# Mutating a minibinder against a bacterial DUF4411 family protein

The target was a bacterial DUF4411 family protein.

Target sequence: MIYVFDDNSLSNVLNHYYADRFPSFWEKFDTMVQNGNIISVREVRLELTSKFNDETIDRLARYNGDFFANPRPEELAFITRIYSIAHFQQNLERKKLLQGGYFADPFIIAKAWKMSGTVVTEENFKEHAAKIPNICKHFDIPCEKLEGFLIKEDWKF

Starting minibinder: SNSYVKEFMKLYKQDPKELRKLSLQIFLGSLFEMLIDEKEEEYGNLSKEEKLKYFDEFLEEMSETILKVAEDKEEVKEILKEFKEEMKEKLSQ

Here is the predicted structure of the unmutated complex.
Amino acid sequence: MIYVFDDNSLSNVLNHYYADRFPSFWEKFDTMVQNGNIISVREVRLELTSKFNDETIDRLARYNGDFFANPRPEELAFITRIYSIAHFQQNLERKKLLQGGYFADPFIIAKAWKMSGTVVTEENFKEHAAKIPNICKHFDIPCEKLEGFLIKEDWKF
Amino acid sequence: SNSYVKEFMKLYKQDPKELRKLSLQIFLGSLFEMLIDEKEEEYGNLSKEEKLKYFDEFLEEMSETILKVAEDKEEVKEILKEFKEEMKEKLSQ
């Protein structure tokens, strides 16, 4: 099972399981990163720099240099498919205008689509919204919160 | 690499015409950001002027590569012109 984590899910991991105090969590997390079962995308790393220093962020990628993966050409093409839907394009354009830059959402979703994986996000599904859970539902991409990930993998600490 | 560009352009050709501008702009924007990330990893934070210089060099190289494989060169030239104008305005702010 491949899980693609967004910035908020990784922020929760780093904040809740702070270093040196949760060794059993990090042993499991690092094993899955090493095996390619937990990944993220380059654009998520960029978003995390507003919250954490480079040393903290790069710890996530300690055992897999491709953890914050670059997009593949077919993933960039899939992002075009997301925007081809008027509802999603309008909401994405509004976010872009308000924030003045990149955000990782379409890259996370496209990576999960390409890898046949599950998106891990803290965003709630809301009817008629255009957030990660809504886009994932439209494209039949599995989508879970961090707690849902822990339950599915049966992690207890 | 040229293989990454060629692979994308095969997918681009399959896009409906009304989506081709968006598709190429997403591709070029992503590649430019990857270039900037590489330069900033090596040299530290880049100035606005340095980013503009890298953008000009990037776009010259990418335009040459893309146009070699483009079926509709006039369409691609128009998209590249619009991308250049939008990115230079953004990078100048």

All structures and outcomes here came from computational predictions of the binding interface, and none was measured.

## Trial 1: L19N and I26R

With L19N and I26R in its second helix, the binder was predicted to bind far worse than the starting design. L19 had rested against the target's T80 and S84, and I26 against its L76 and I79. The variant could not be placed reliably on the target, so its new contacts were unknown. Putting polar and charged groups in place of two hydrophobic anchors probably undermined the interface, though their effects could not be separated. The starting design remained the running best.

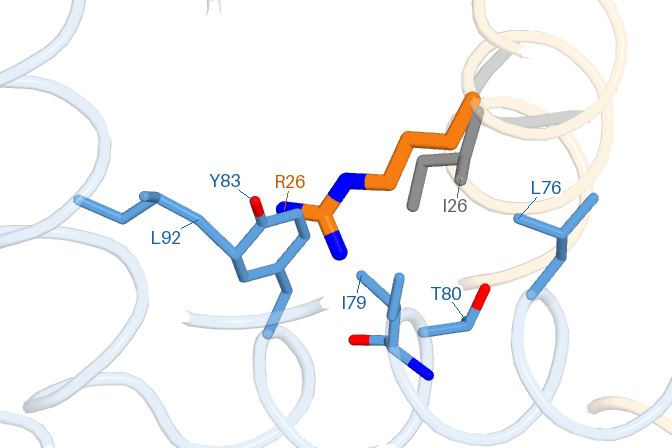
I26R, overlaid on the earlier design's pose near target residues L76, I79, T80, Y83 and L92, with the old side chain in gray, the new one in orange and the target's residues in blue. In every panel, a dashed line is a polar contact in that particular model; the text follows the consensus of the predictions, so the two can differ.

## Trial 2: G29S and K90Y

G29S and K90Y together came out ahead in the prediction. G29 had made no lasting contact, whereas S29 lay against the target's L98 and hydrogen-bonded to the backbone of L97 and L98. In the binder's fourth helix, K90 had only grazed the target's G100 and G101, but Y90 leaned on Q99 and bonded to its backbone. The binder's E33 also gained a salt bridge to target R42.

Both new side chains carried hydroxyls, which plausibly suited the exposed backbone here, although neither could take the credit alone. The pair was kept in the new running best.

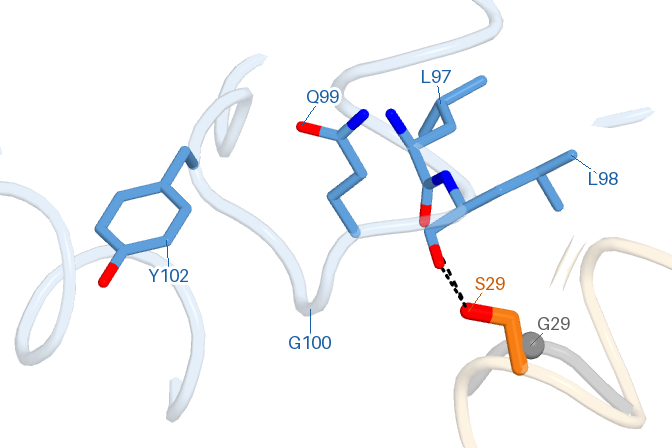
G29S beside target residues L97, L98, Q99, G100 and Y102.

## Trial 3: M34Q and S63T

Combining M34Q with S63T left predicted binding about the same. M34 had touched the target's N70 and P71, while Q34 touched only N70, without a hydrogen bond from its amide. Binder position 63, in the third helix, stayed clear of the target as either serine or threonine. Neither mutation was kept.

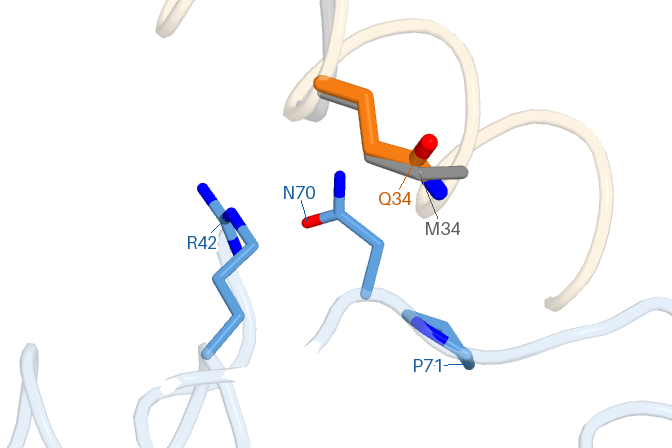
M34Q with target residues R42, N70 and P71.

## Trial 4: E33S and M34Q

Paired with E33S, M34Q gave a design that was predicted to bind better than the running best. S33 gave up the glutamate's salt bridge to target R42, but kept the backbone hydrogen bond to that residue and added bonds to R42 and the backbone of target G100. Q34 lost methionine's contact with the target's P71, but now lay against R42 and hydrogen-bonded to N70.

The shorter serine may have let both binder residues settle into a closer polar network. Since E33S was never tried alone, the gain belonged to the pair, and both mutations were carried forward.

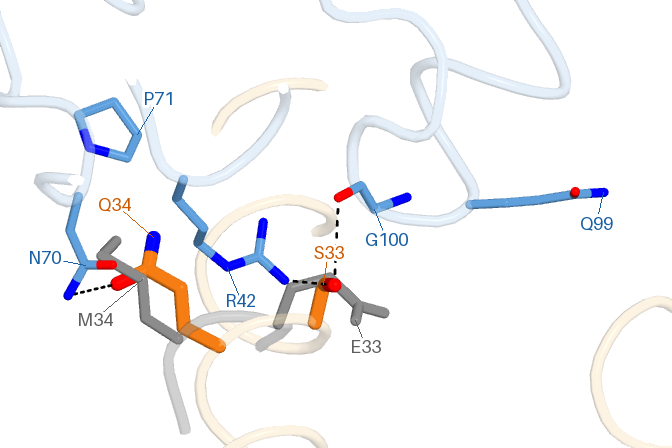
E33S and M34Q among target residues R42, N70, P71, Q99 and G100.

## Trial 5: Y4S and Q34E

The variant carrying Y4S and Q34E came out behind in the prediction. Y4, in the binder's first helix, had covered the target's R72 and P73 and hydrogen-bonded to the backbone of P71. The much smaller serine only brushed P73. E34 still bonded to target N70 but no longer lay against R42, and the binder's S33 lost its bonds to that arginine. Either site could have caused the decline, and both mutations were dropped.

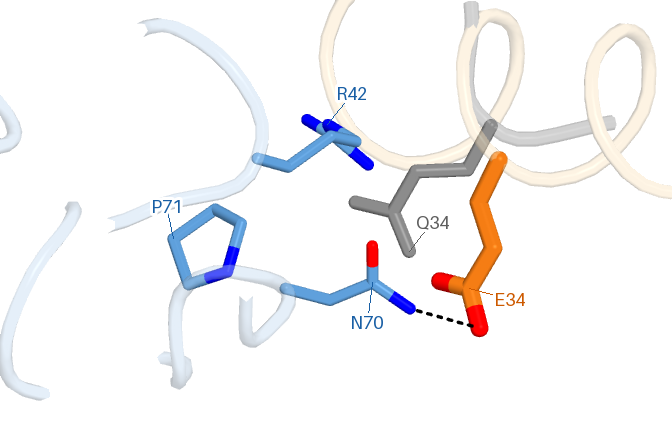
Q34E near target residues R42, N70 and P71.

## Trial 6: D37R

On its own, D37R was predicted to bind worse. D37 had formed a salt bridge with the target's R42. The arginine still touched R42, but brought a positive charge close to both it and target R45. The binder's Q34 also lost its contact with R42 and its bond to N70. Trading attraction for repulsion was the likely cause, and D37 stayed.

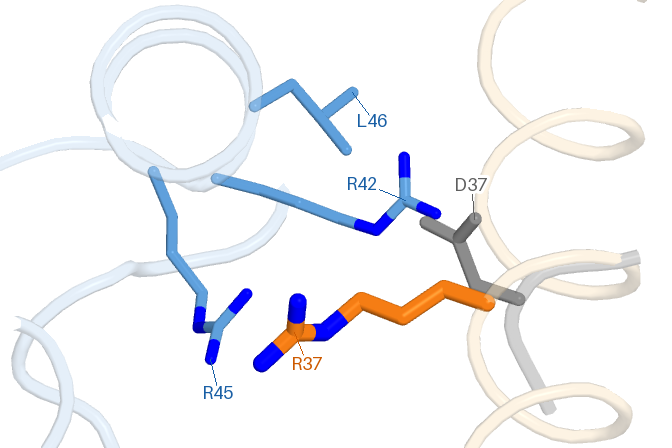
D37R facing target residues R42, R45 and L46.

## Trial 7: K21D and S23H

K21D with S23H fell behind the running best in the prediction. K21 had sat near the target's R94, another positive charge, and D21 formed a salt bridge with it. However, the binder's E86 lost its own bridge to R94, so the arginine had merely changed partners.

S23 had touched target T80, while the larger histidine also reached L76 and A77, and the binder's S30 lost contact with L76. The ring may have crowded the two helices, but the pairing left that uncertain. Neither mutation was retained.

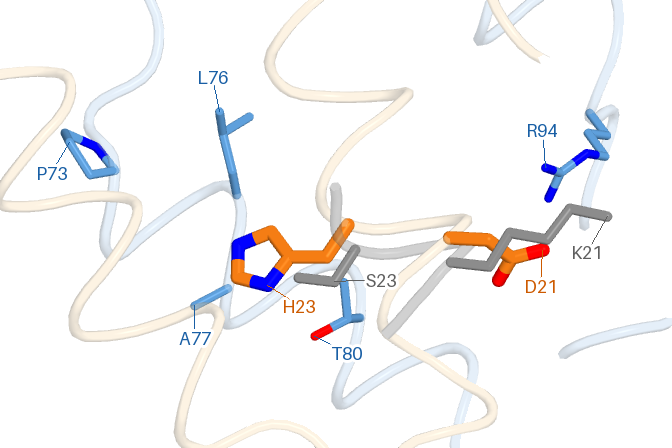
S23H and K21D with target residues P73, L76, A77, T80 and R94.

## Trial 8: S33H

S33H came out about level in the prediction. Histidine lost serine's hydrogen bonds to target R42, but kept one to the backbone of G100, added one to the backbone of L98 and rested against Q99. These contacts seemed to make up for the loss, suggesting that position 33 had room for more than one kind of polar side chain. The running best kept S33.

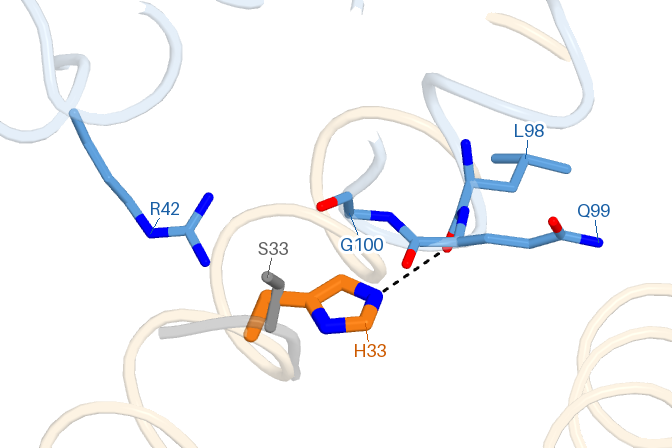
S33H alongside target residues R42, L98, Q99 and G100.

## Trial 9: S29M

Predicted binding was essentially unchanged by S29M. Serine had hydrogen-bonded to the backbone of target L97 and touched L98, whereas methionine lay against both leucines without that bond. Hydrophobic contact apparently served as well as the hydroxyl had. S29 stayed in place.

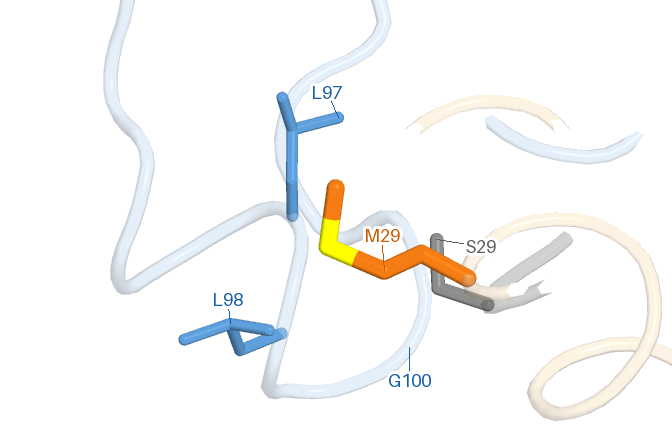
S29M next to target residues L97, L98 and G100.

## Trial 10: D37N

The binder with D37N was predicted to bind worse. Asparagine is nearly the size of aspartate but has no charge, and the salt bridge to target R42 gave way to faint contact with R42 and L46. The binder's S33 also lost its backbone bond to R42. Taken with D37R, this suggested that the negative charge itself mattered, since removing it was costly even without adding repulsion. D37 was retained.

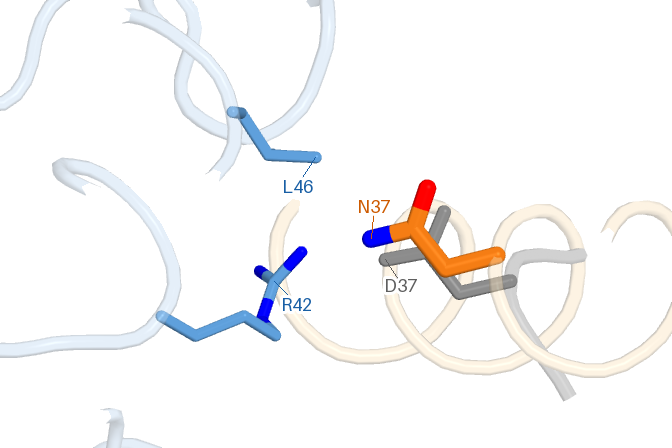
D37N near target residues R42 and L46.

## Trial 11: Q34E

Tested alone, Q34E came out behind in the prediction. Glutamate preserved the hydrogen bond to target N70 but lost glutamine's contact with R42, forming no salt bridge in return. The binder's S33 lost its backbone bond to R42 and its bond to the backbone of target G100.

An extra acid close to the binder's D37 may have unsettled this network. The result also showed that the decline in trial 5 could not simply be blamed on Y4S. Q34 stayed.

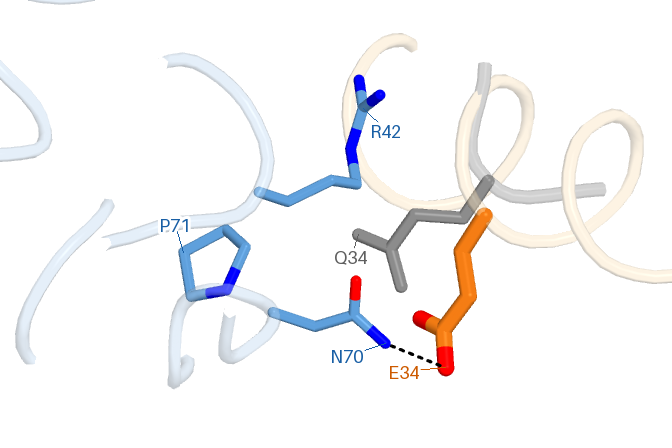
Q34E with target residues R42, N70 and P71.

## Trial 12: Q25L

Q25L was predicted to bind better. Glutamine had hydrogen-bonded to the target's R94, and leucine lay against that residue instead. Next door, the binder's I26 gained contact with target L76 and I79.

Arginine has a hydrocarbon stretch below its charged tip that can suit a nonpolar neighbor. That contact and the closer seating of I26 probably outweighed the lost hydrogen bond. Q25L joined the running best.

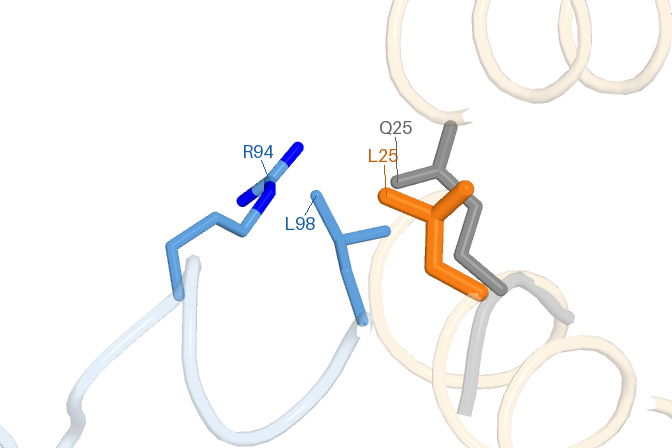
Q25L beside target residues R94 and L98.

## Trial 13: F8Y and L19Q

Together, F8Y and L19Q came out far behind in the prediction. F8 had only skimmed the target's P73, L76 and A77, while Y8 sat more firmly on P73. Q19 touched target T80 and S84 just as leucine had, but the binder's I26 lost its hold on L76 and I79. A polar amide may have been a poor substitute for leucine, although the tyrosine could also have contributed. Both were discarded.

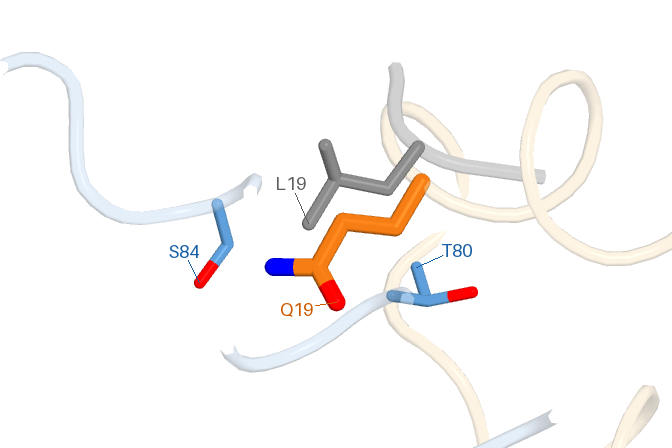
L19Q with target residues T80 and S84.

## Trial 14: Y4I and L19Q

When L19Q was combined with Y4I, the design was predicted to bind worse than the running best. Isoleucine kept contact with target P73 but lost tyrosine's reach to R72 and its bond to the backbone of P71. Q19 again touched the target's T80 and S84, and the binder's M87 came away from target L98. Every variant lacking L19 had fared poorly, but always with a second mutation present. Neither change was kept.

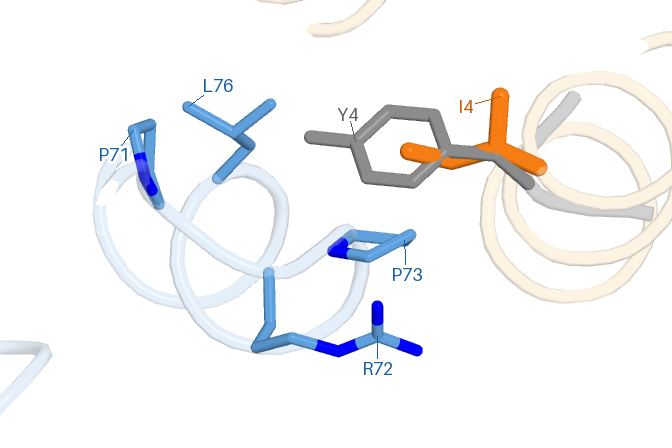
Y4I near target residues P71, R72, P73 and L76.

## Trial 15: F8Y and D15I

F8Y and D15I made no clear difference to predicted binding. Y8 only brushed the target's P73, and position 15, in a binder loop, grazed target T80 as either aspartate or isoleucine. Both sites appeared peripheral. The tolerance of Y8 here pointed toward L19Q, or its combination with Y8, as the trouble in trial 13. The running best was unchanged.

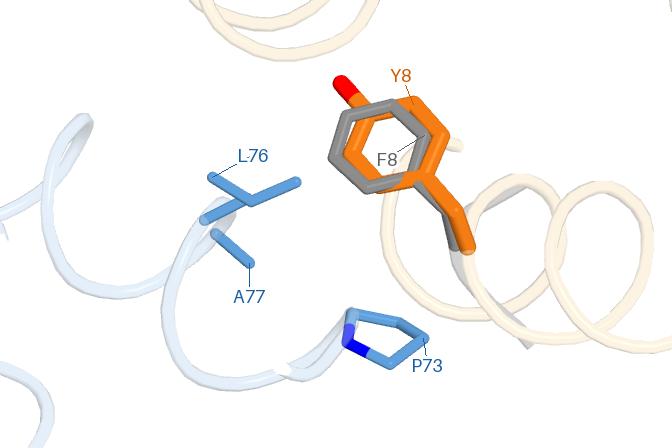
F8Y beside target residues P73, L76 and A77.

## Trial 16: F8Y and L31Q

With F8Y and L31Q, the binder came out behind in the prediction. Y8 again made only slight contact with target P73, and neither leucine nor glutamine at position 31 engaged the target, so direct contacts did not explain the result. The binder's I26 did lose contact with target L76 and I79. Perhaps L31 had supported the binder's own fold. Both mutations were dropped.

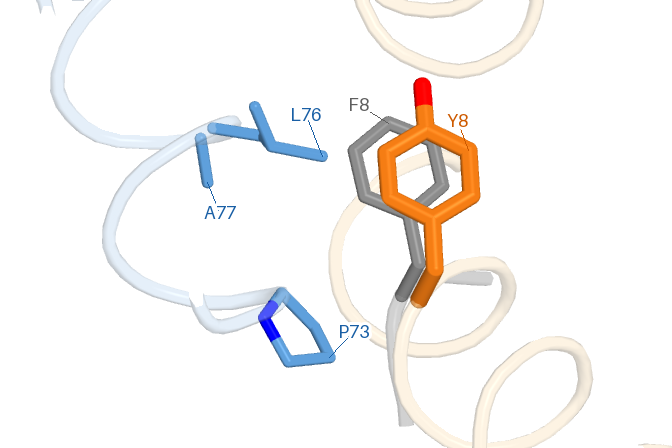
F8Y with target residues P73, L76 and A77.

## The final design

The best design overall came from trial 12 and carried Q25L, G29S, E33S, M34Q and K90Y. It was predicted to bind far better than the starting design, with a confidently modelled interface.

Final minibinder: SNSYVKEFMKLYKQDPKELRKLSLLIFLSSLFSQLIDEKEEEYGNLSKEEKLKYFDEFLEEMSETILKVAEDKEEVKEILKEFKEEMKEYLSQ

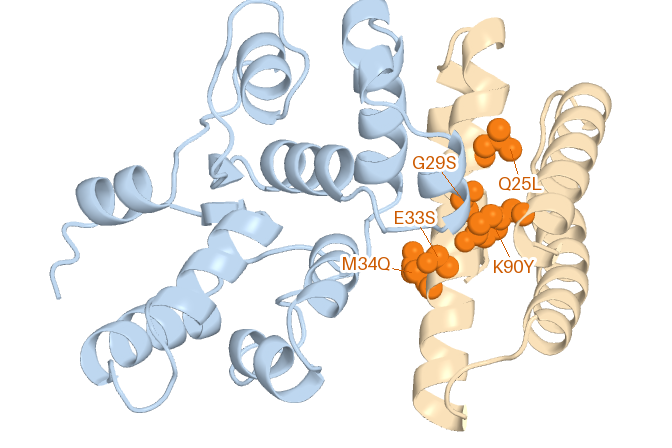
The whole final complex, with the target in pale blue, the binder in pale orange and the side chains that differ from the start as orange spheres.

## What this target wants from a binder

The predictions favored a second helix with hydrophobic anchors along one stretch and polar partners along the next. The binder's L19 met target T80 and S84, and its I26 met L76 and I79, with F27 also on L76. Polar replacements at 19 and 26 fared poorly, though only in paired mutations. Against target R94, leucine at binder position 25 beat glutamine, while E86 supplied a salt bridge.

Around the target's R42 and N70, the predictions favored a negative charge at binder position 37, neutral glutamine over glutamate at 34, and serine or histidine at 33 to bond with the backbone near target G100. Serine and methionine served equally at 29, beside target L98. Tyrosines covered the flanks, Y4 at target P71 to P73 and Y90 at K95 and Q99, although neither was tested alone.

The clearest things to avoid, by these predictions, were removing or reversing the charge at 37 and adding an acid at 34. Polar substitutions at 19, 26 and the noncontacting L31 also looked risky, as did a bulky residue at 23.